The target is phage baseplate assembly protein V from Streptomyces, possibly a single domain of it.

Target sequence: MSGERRTYYGKFRGIVTHNDGADGRIRATVPDVYGSEESPFALPAVPYAGDGLGLYLIPPVGASVWFEFEQGDADRPVWSGCFWGPNQAPAAHPDQKVLRTDLATVTFDDSAASPDTSGITITVKGLTITLDKNGIEINAGTHGVITLSEDKVTVNGDGLEVM

Starting binder: GKSPAEVRAELLAIFQDRFANAEDGDDRRGRSKLSEEQIERVANQALNQYIAFPYDDEWLERVRRPR

Co-folded model of the target and the binder:
């Protein structure tokens, strides 16, 4: 092996150990590069970014991440994506497109075979907003339901109807 | 060799040693201090990577080394 310097090309598996760095930077263990020690802070490679713009989705400690290195330099890591371990994905079918965080879920369900559930759902702790072929529903439980359909608006069912 | 339970125990011990009592600013790239729960998550995910991507014992050997 070359004695002066080693370079690292391609993707390397990491596990997040620190995720509250500035500007989306994280640290990880990357065993093939650093052994059991942490990386330096790695810059994010994200699909959309600008001054005050972008998708800010920073993986939690313990998440699997892909590391790459600017010019192969182990002191210049970049994290470029995440992957799931066994049974960790938030959905089991490709017709369901899901953004799920610890407390909230947004689902785009494109299942043609289940038209009653096809649509968009936003959920926090059982509170839901849904948009589907039947209309829009805002549902906070038994006494907090607003529905909009082609024909009418209701509040708590027939408690208030506007046609 | 080793069973998945034995590998998990080893990974947990390694990451407990590395992350439970981090020291900022040391010459070896100061380490984050992780809670016990966070250390368990890291160790479990390392085991998942070893099992799901069974590339070789070289990967596991690199986790064992402090570098």
């Amino acid at each position: 092996m070359s004695g002066e310097r080693r370079t690292y090309y391609g993707k390397f598996r990491g596990i997040v150990t620190h995720n509250d760095g500035a500007d989306g930077r994280i640290r990880a263990t990357v065993p093939d590069v650093y052994g059991s020690e942490e990386s330096p802070f790695a810059l994010p490679a994200v699909p959309y970014a600008g001054d005050g713009l972008g998708l800010y989705l920073i993986p939690p400690v313990g998440a699997s991440v892909w590391f790459e290195f600017e010019q192969g330099d182990a002191d210049r890591p970049v994290w470029s994506g995440c992957f799931w371990g066994p049974n960790q994905a938030p959905a089991a079918h490709p017709d369901q497109k899901v953004l799920r965080t610890d407390l909230a879920t947004v689902t785009f369900d494109d299942s043609a075979a289940s038209p009653d559930t096809s649509g968009i759902t936003i959920t926090v702790k059982g509170l839901t907003i849904t948009l589907d072929k039947n209309g829009i529903e805002i549902n906070a439980g038994t006494h907090g339901v607003i529905t909009l359909s082609e024909d009418k608006v209701t509040v708590n069912g027939d408690g208030l109807e506007v046609m | 060799g080793k069973s998945p339970a034995e590998v998990r125990a080893e990974l947990l011990a390694i990451f407990q040693d590395r992350f439970a009592n981090a020291e900022d600013g040391d010459d070896r790239r100061g380490r984050s201090k992780l809670s016990e729960e966070q250390i368990e998550r890291v160790a479990n995910q390392a085991l998942n990577q070893y099992i799901a991507f069974p590339y070789d014992d070289e990967w596991l050997e690199r986790v064992r080394r402090p570098r």

Every structure and outcome described here is computed, not measured.

Problem: Binder Arg18 rests on target Ser36, Arg29 grazes target Arg27 and Pro40, and Val42 packs against target Ile15. What do p.Arg18Phe, p.Arg29Trp and p.Val42Ile do?

Solution: The variant comes out far behind the starting design in the prediction. It cannot be placed reliably on the target, so no contacts point to a cause.

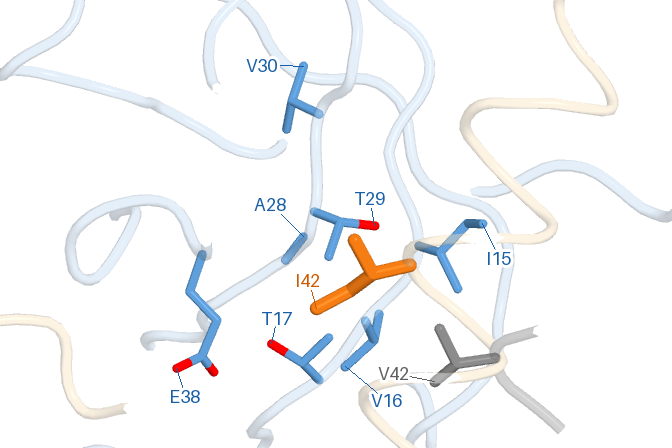
The p.Val42Ile edit, overlaid on the earlier pose near target Ile15 and Thr17, with the old side chain gray, the new one orange and target residues blue. Dashes in these pictures mark polar contacts in a single prediction; the text follows the consensus of the predictions, so the two can differ.

Problem: Binder Arg18 lies on target Ser36, Glu36 has no steady partner, and Gln49 packs on target Ile15 and Phe83 while hydrogen-bonding to Gly14 and Ser64. How do p.Arg18Tyr, p.Glu36Gln and p.Gln49Trp fare?

Solution: This variant comes out ahead in the prediction and becomes the running best. Tyr18 packs on target Glu37 and Glu38, bonding to the latter's backbone. Trp49 covers target Arg13, Gly14, Ile15, Ser64 and Phe83 and keeps the Ser64 bond, while binder Gln36 stays free. Both rings plausibly help by burying surface while still offering a hydrogen bond.

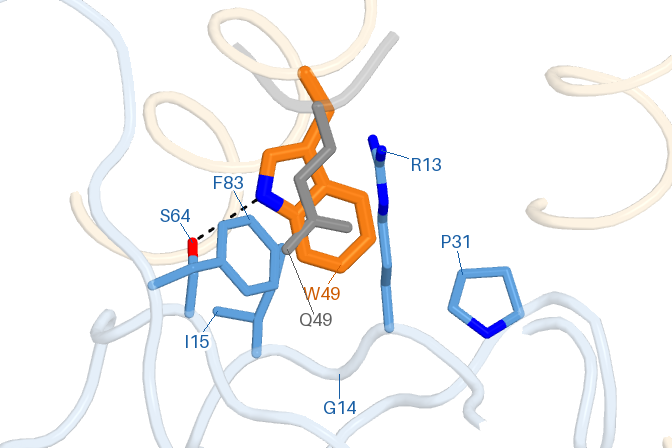
The p.Gln49Trp edit beside target Arg13, Ile15, Ser64 and Phe83.

Problem: Binder Gln38, Asn48 and Arg67 pack on target Val61, Pro86 and Tyr34, respectively. What follows from p.Gln38Ile, p.Asn48Asp and p.Arg67Trp?

Solution: In the prediction, the variant comes out far behind the running best. Its docking is too uncertain to tell which edit is responsible.

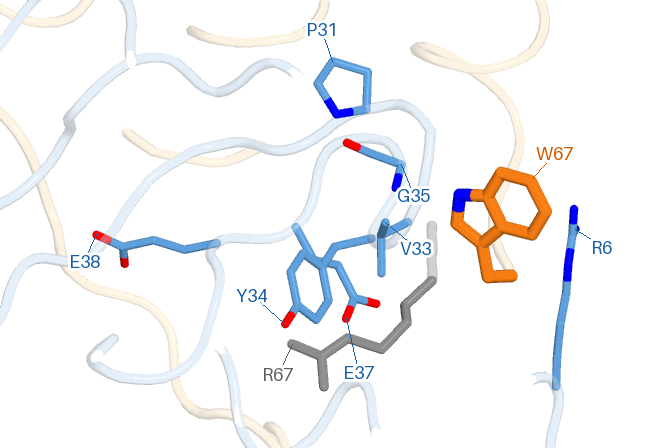
The p.Arg67Trp edit near target Val33, Tyr34 and Glu37.

Problem: Binder Arg41 hydrogen-bonds to the backbone of target Val61, Ala46 brushes target Ile15, and Arg67 lies on target Tyr34. What about p.Arg41Ala, p.Ala46Trp and p.Arg67Tyr?

Solution: The variant comes out ahead in the prediction, and all three edits are carried forward. Ala41 gives up its bond, but Trp46 covers target Arg13, Gly14, Ile15 and Pro31 and bonds to Thr29, while Trp49 leaves target Gly14 and Ile15. Tyr67 packs on target Val33, Tyr34 and Glu37, with a backbone hydrogen bond to Glu37. The added packing may outweigh the losses.

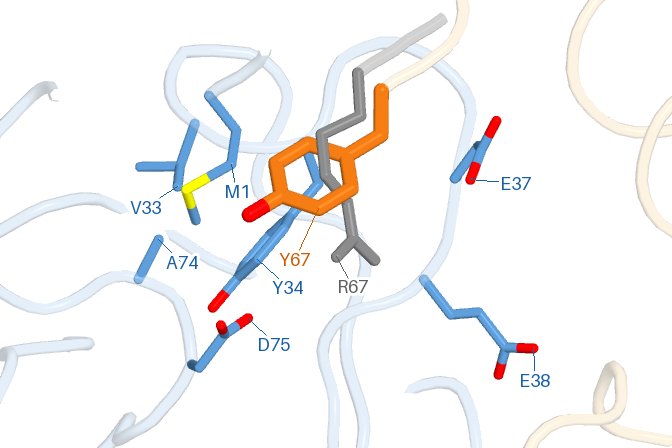
The p.Arg67Tyr edit beside target Val33, Tyr34 and Glu37.

Problem: Binder Phe19 packs on target Thr17 and Glu38, Trp46 covers the patch around target Ile15, and Phe53 leans on target Arg13. Where do p.Phe19Arg, p.Trp46Gln and p.Phe53Glu lead?

Solution: They come out far behind the running best in the prediction, with no dependable pose. Trading three aromatic rings for polar side chains probably removes too much packing at once.

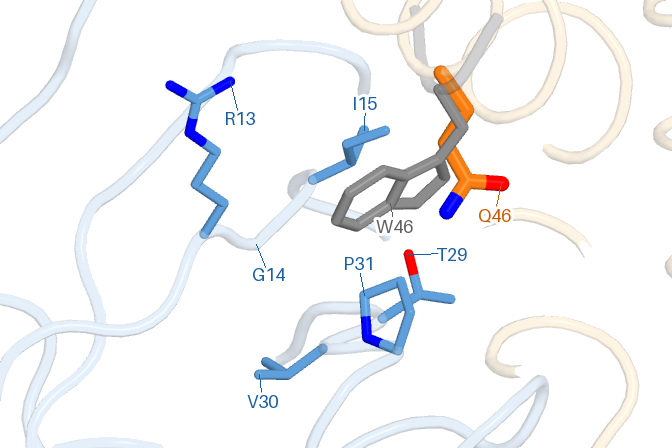
The p.Trp46Gln edit near target Ile15, Thr29 and Pro31.

Problem: Binder Ser32 hydrogen-bonds to target His18 and Glu38, Asn48 touches target Pro86, and Trp59 packs on target Pro31. What happens with p.Ser32Asn, p.Asn48Phe and p.Trp59Lys?

Solution: Far behind the running best is where this variant comes out in the prediction. No convincing complex forms. Asparagine may fit the serine's polar site poorly, or lysine may replace the ring poorly, but these possibilities cannot be separated.

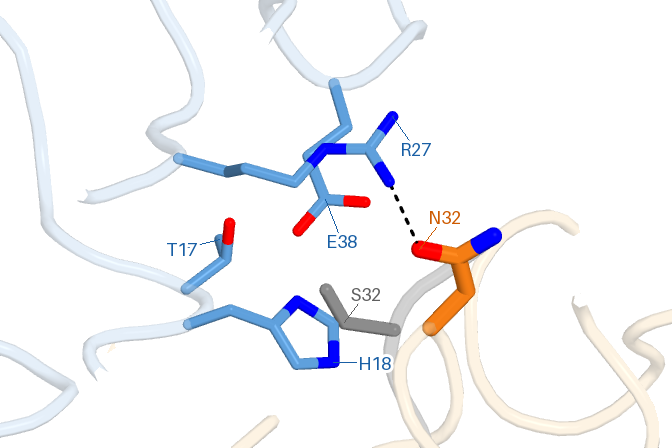
The p.Ser32Asn edit near target His18 and Glu38.

Problem: Binder Trp46 covers target Ile15 and its neighbors, Arg62 forms a salt bridge with target Asp32, and Tyr67 lies along target Val33, Tyr34 and Glu37. How do p.Trp46Ala, p.Arg62Lys and p.Tyr67Arg compare?

Solution: The prediction has the variant coming out far behind the running best. Ala46 only skims target Ile15, Lys62 keeps the salt bridge, and Arg67 touches target Tyr34 but sits near the like-charged Arg5. Binder Gly30 also loses its backbone bond to target Arg27. These contacts do not single out a cause.

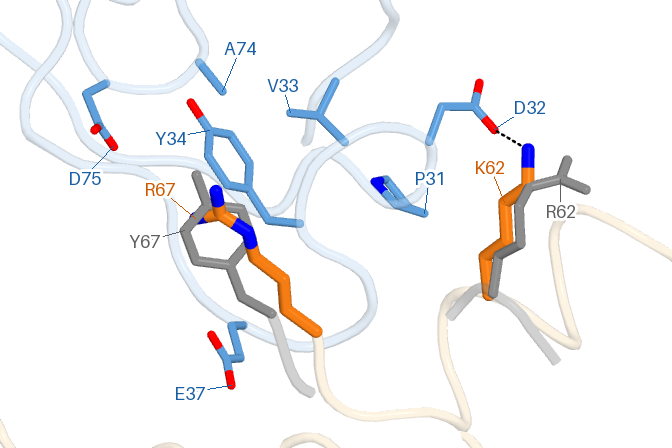
The p.Tyr67Arg and p.Arg62Lys edits near target Asp32, Tyr34 and Asp75.

Problem: Binder Tyr18 packs and bonds at target Glu38, Arg65 makes backbone hydrogen bonds with target Ser36, and Tyr67 lies against target Tyr34 and Glu37. What do p.Tyr18Ser, p.Arg65Glu and p.Tyr67Glu bring?

Solution: The variant comes out far behind the running best in the prediction. Ser18 bonds to the backbone of target Ser36 instead, and both glutamates make only glancing contact. Lost ring packing and added negative charge beside an acidic target loop are likely contributors.

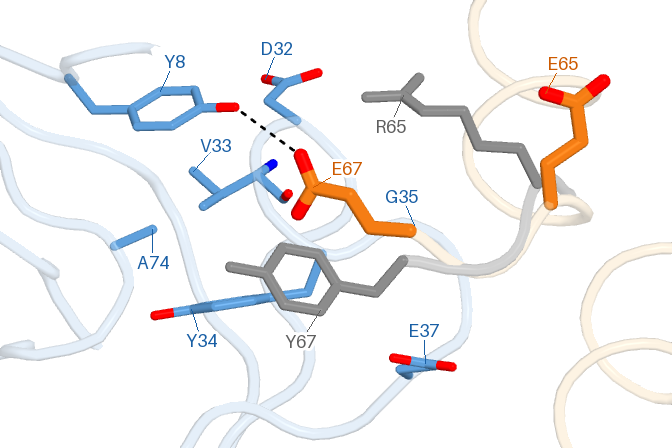
The p.Tyr67Glu and p.Arg65Glu edits near target Asp32, Tyr34 and Glu37.

Problem: Binder Asn48 touches target Pro86, Phe53 packs on target Arg13, and Arg65 bonds through its backbone to target Ser36. What is the effect of p.Asn48His, p.Phe53Ile and p.Arg65Gln?

Solution: The variant comes out level with the running best in the prediction and is not kept. His48 leaves target Pro86, but Ile53 still packs on target Arg13 and Gln65 keeps the bonds to target Ser36. Backbone bonds can evidently survive a change of side chain.

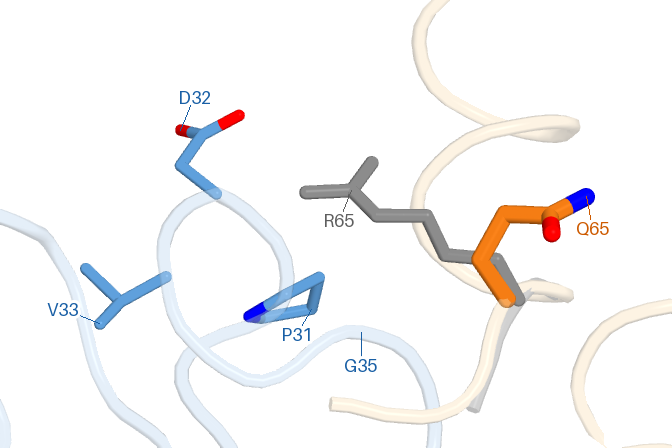
The p.Arg65Gln edit near target Asp32 and Gly35.

Problem: Binder Gln45 packs on target Ile15 and hydrogen-bonds to target Gln88 and the Gly62 backbone. Pro66 skims target Ser36 and its neighbors, and Tyr67 packs around target Tyr34. What comes of p.Gln45Leu, p.Pro66Lys and p.Tyr67Glu?

Solution: Against the running best, this comes out far behind in the prediction. Leu45 packs on target Ile15 and Gly62 but cannot make glutamine's bonds, Lys66 just reaches target Glu37, and Glu67 has no steady partner. Binder Gln38, Val42 and Asn48 lose their packing too, suggesting that both the second helix and the tail loosen.

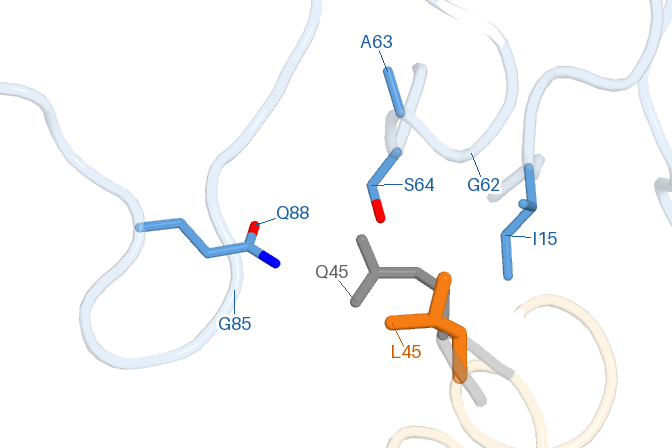
The p.Gln45Leu edit near target Ile15, Gly62 and Gln88.

Problem: Binder Gln45 bonds to target Gly62 and Gln88, Asn48 touches target Pro86, and Arg62 pairs with target Asp32. How do p.Gln45Tyr, p.Asn48Trp and p.Arg62Leu perform?

Solution: They come out behind the running best in the prediction. Tyr45 packs on target Ile15 and Gly62, and Trp48 on target Pro86, but the glutamine's hydrogen bonds and the salt bridge are gone. Nonpolar bulk seems a poor substitute for those polar links.

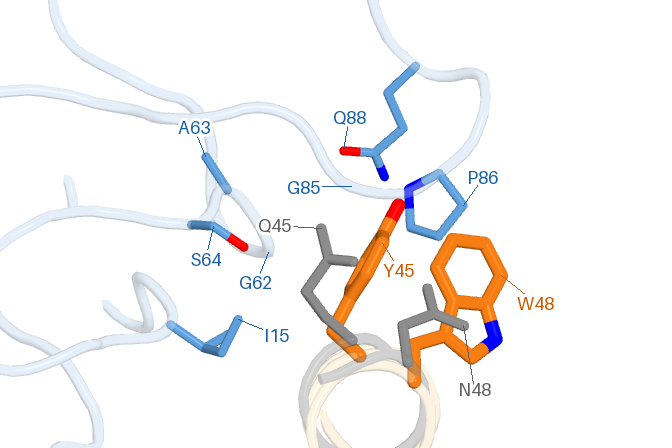
The p.Gln45Tyr and p.Asn48Trp edits near target Gly62, Pro86 and Gln88.

Problem: Binder Phe19 and Leu34 both pack on target Thr17, and Tyr67 lies on target Val33, Tyr34 and Glu37. What about p.Phe19Met, p.Leu34Gln and p.Tyr67Asn?

Solution: This variant comes out far behind the running best in the prediction, and its position on the target is unresolved. Weaker hydrophobic packing around target Thr17 is one possible reason.

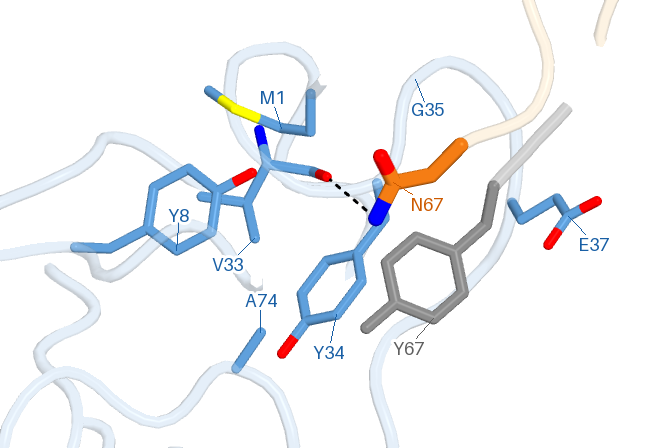
The p.Tyr67Asn edit near target Val33, Tyr34 and Glu37.

Problem: Binder Tyr55 grazes target Arg13 and Asp32, Pro66 skims target Ser36, and Tyr67 packs around target Tyr34. Where do p.Tyr55Lys, p.Pro66Lys and p.Tyr67Glu land?

Solution: In the prediction they come out behind the running best. Lys55 gains a salt bridge to target Asp32, but binder Arg62 loses its own. Lys66 hardly touches the target, Glu67 comes away, and Arg65 loses its bonds to target Ser36. The new bridge apparently just replaces the old one while the tail loosens.

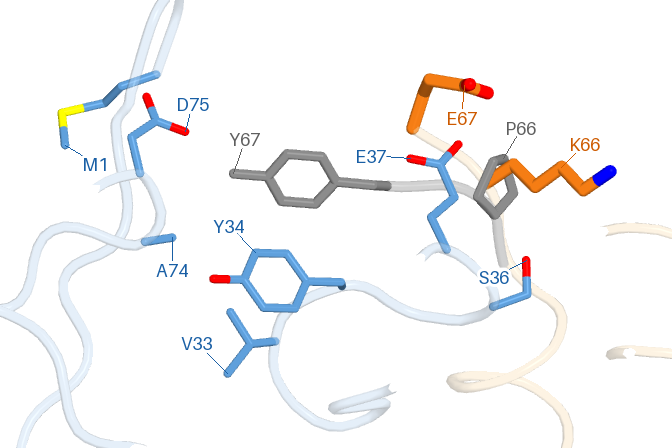
The p.Tyr67Glu and p.Pro66Lys edits near target Tyr34, Ser36 and Glu37.

Problem: Binder Trp46 covers the patch around target Ile15, Pro54 has no steady partner, and Tyr67 lies along target Val33, Tyr34 and Glu37. What do p.Trp46Ala, p.Pro54Gly and p.Tyr67Arg do?

Solution: The variant comes out ahead in the prediction and takes over as the running best. Ala46 only brushes target Ile15, and Trp49 returns to target Gly14 and Ile15. Arg67 packs on target Tyr34 and forms a salt bridge with Asp75. The same edits at 46 and 67 came out far behind alongside p.Arg62Lys, so their company matters. Gly54 makes no steady contact but may let the loop settle differently; keeping Arg62 could also explain the contrast.

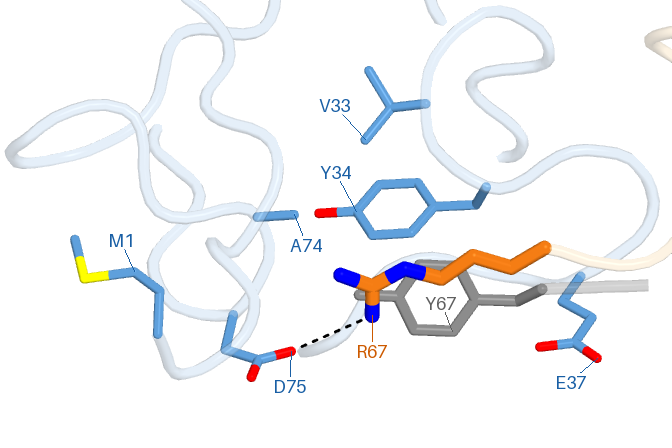
The p.Tyr67Arg edit beside target Tyr34 and Asp75.

Problem: Binder Arg31 grazes target Arg27 and Glu38, Gln45 bonds to target Gly62 and Gln88, and Asn48 touches target Pro86. What follows from p.Arg31Met, p.Gln45Tyr and p.Asn48Leu?

Solution: The result comes out far behind the new running best in the prediction, without a trustworthy pose. That fits the earlier setbacks on replacing Gln45, though it does not isolate that edit.

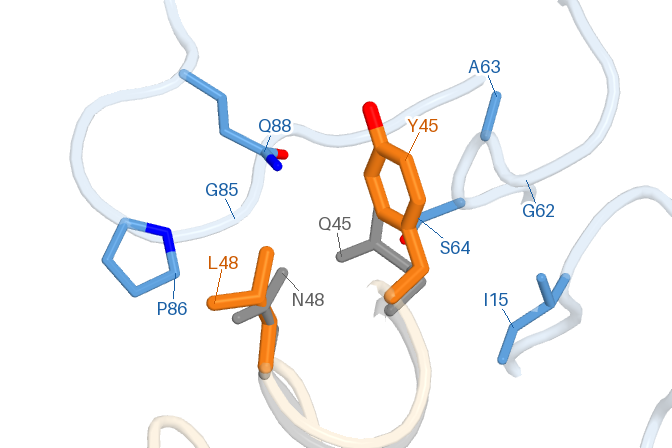
The p.Gln45Tyr and p.Asn48Leu edits near target Gly62, Pro86 and Gln88.

Problem: Binder Tyr18 packs on target Glu37 and Glu38, Phe53 on target Arg13 and Phe83, and Arg67 on target Tyr34 while pairing with Asp75. How do p.Tyr18Arg, p.Phe53Leu and p.Arg67Glu fare?

Solution: The variant comes out behind the running best in the prediction. Arg18 falls back on target Ser36, Leu53 scarcely reaches target Arg13, and Glu67 loses contact, plausibly repelled by target Asp75. All three sites weaken, so the cost may be shared.

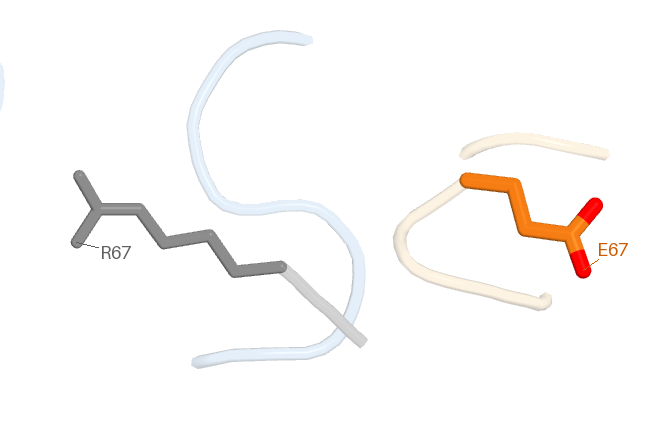
The p.Arg67Glu edit, with the old binder overlaid on the new pose and no target residue close enough to draw.

Problem: Binder Tyr18 packs and bonds at target Glu38, Ala41 brushes target Gly62, and Phe53 lies on target Arg13 and Phe83. What happens with p.Tyr18Leu, p.Ala41Gly and p.Phe53Glu?

Solution: Compared with the running best, they come out far behind in the prediction. Leu18 packs only on target Ser36, and Gly41 loses contact and may destabilize its helix. Glu53 forms a salt bridge with target Arg13 but leaves Phe83. The charge pair seems unable to repay these losses.

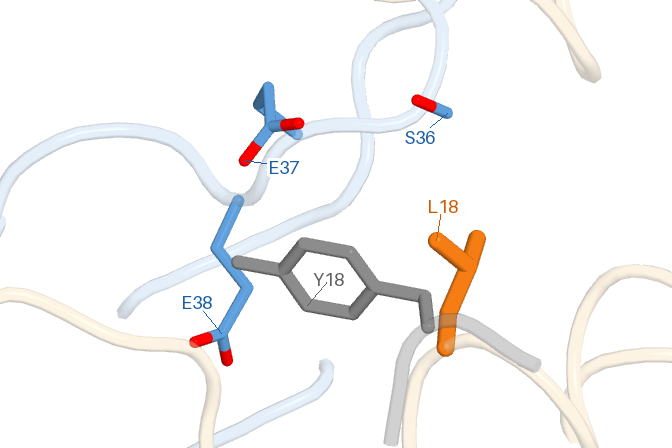
The p.Tyr18Leu edit near target Ser36, Glu37 and Glu38.

Problem: Binder Phe53 packs on target Arg13 and Phe83, Arg64 makes a backbone hydrogen bond with target Ser36, and Pro66 skims the same loop. What do p.Phe53Asp, p.Arg64Gln and p.Pro66Lys bring?

Solution: The prediction has them coming out far behind the running best. Asp53 pairs with target Arg13 but misses Phe83, Gln64 loses the bond, and Lys66 makes only fleeting contact. Again, position 53 appears better served by nonpolar packing than by a complementary charge.

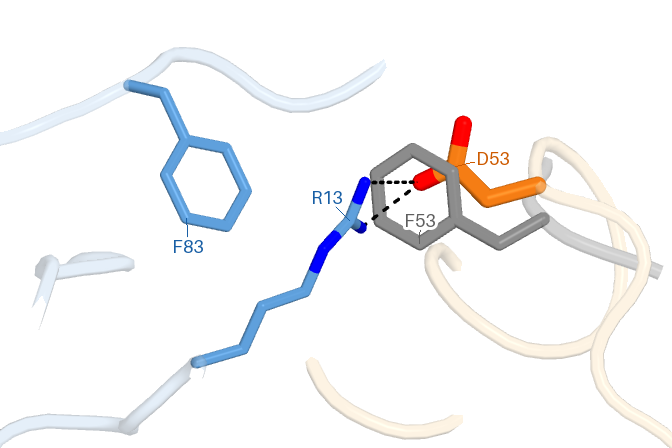
The p.Phe53Asp edit beside target Arg13 and Phe83.

Problem: Binder Gln16, Gln36 and Glu37 have no steady contact with the target. What is the effect of p.Gln16Asp, p.Gln36Glu and p.Glu37Ala?

Solution: The variant comes out about even with the running best in the prediction and is not adopted. The new residues also stay off the target, which probably explains the tie, although Tyr18 loses a hydrogen bond to target Glu38.

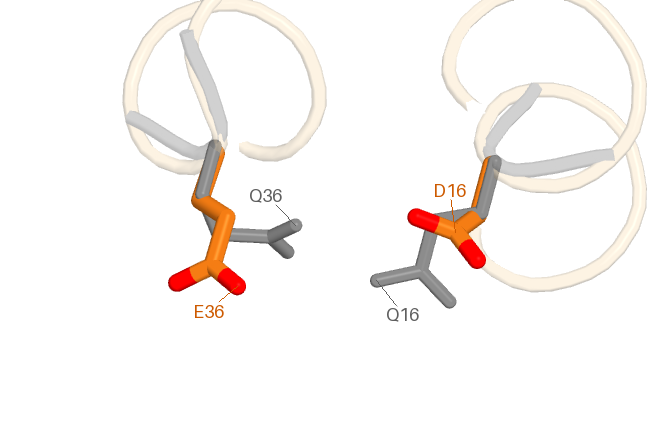
The p.Gln16Asp and p.Gln36Glu edits, with no target residue close enough to draw.

The overall best is the variant made with p.Trp46Ala, p.Pro54Gly and p.Tyr67Arg. It comes out far ahead of the start in the prediction, with a confidently modelled interface. Positions 46 and 67 are back to their original residues, so its net edits are p.Arg18Tyr, p.Glu36Gln, p.Arg41Ala, p.Gln49Trp and p.Pro54Gly.

Final binder: GKSPAEVRAELLAIFQDYFANAEDGDDRRGRSKLSQEQIEAVANQALNWYIAFGYDDEWLERVRRPR

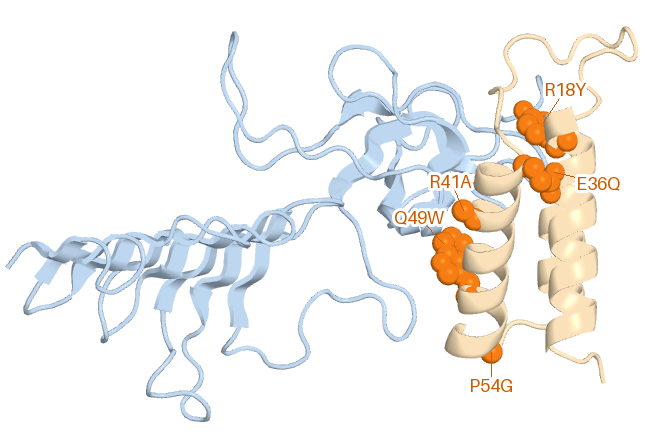
The final complex, with the target pale blue, the binder pale orange and side chains that differ from the start as orange spheres.

Since edits always come in groups, what this target wants is an inference. The predictions favor aromatic packing at two sites. Binder Trp49 and Phe53 cover the target strands around Arg13, Ile15 and Phe83, with isoleucine tolerated at 53 in one variant. Binder Tyr18 and Phe19 cover target Thr17, Glu37 and Glu38, with the tyrosine adding hydrogen bonds.

Around these rings, the predictions favor well-matched polar groups: binder Ser32 for target His18 and Glu38, Gln45 for target Gly62 and Gln88, Arg62 for target Asp32, and Arg67 for target Tyr34 and Asp75. The tail's backbone should stay against target Ser36, and the best design pairs a small residue at 46 with glycine at 54. The predictions disfavor acidic residues at 53 or 67, leucine or tyrosine at 45, and giving up the ring at 18 or 19, even when a new salt bridge or hydrogen bond appears in exchange.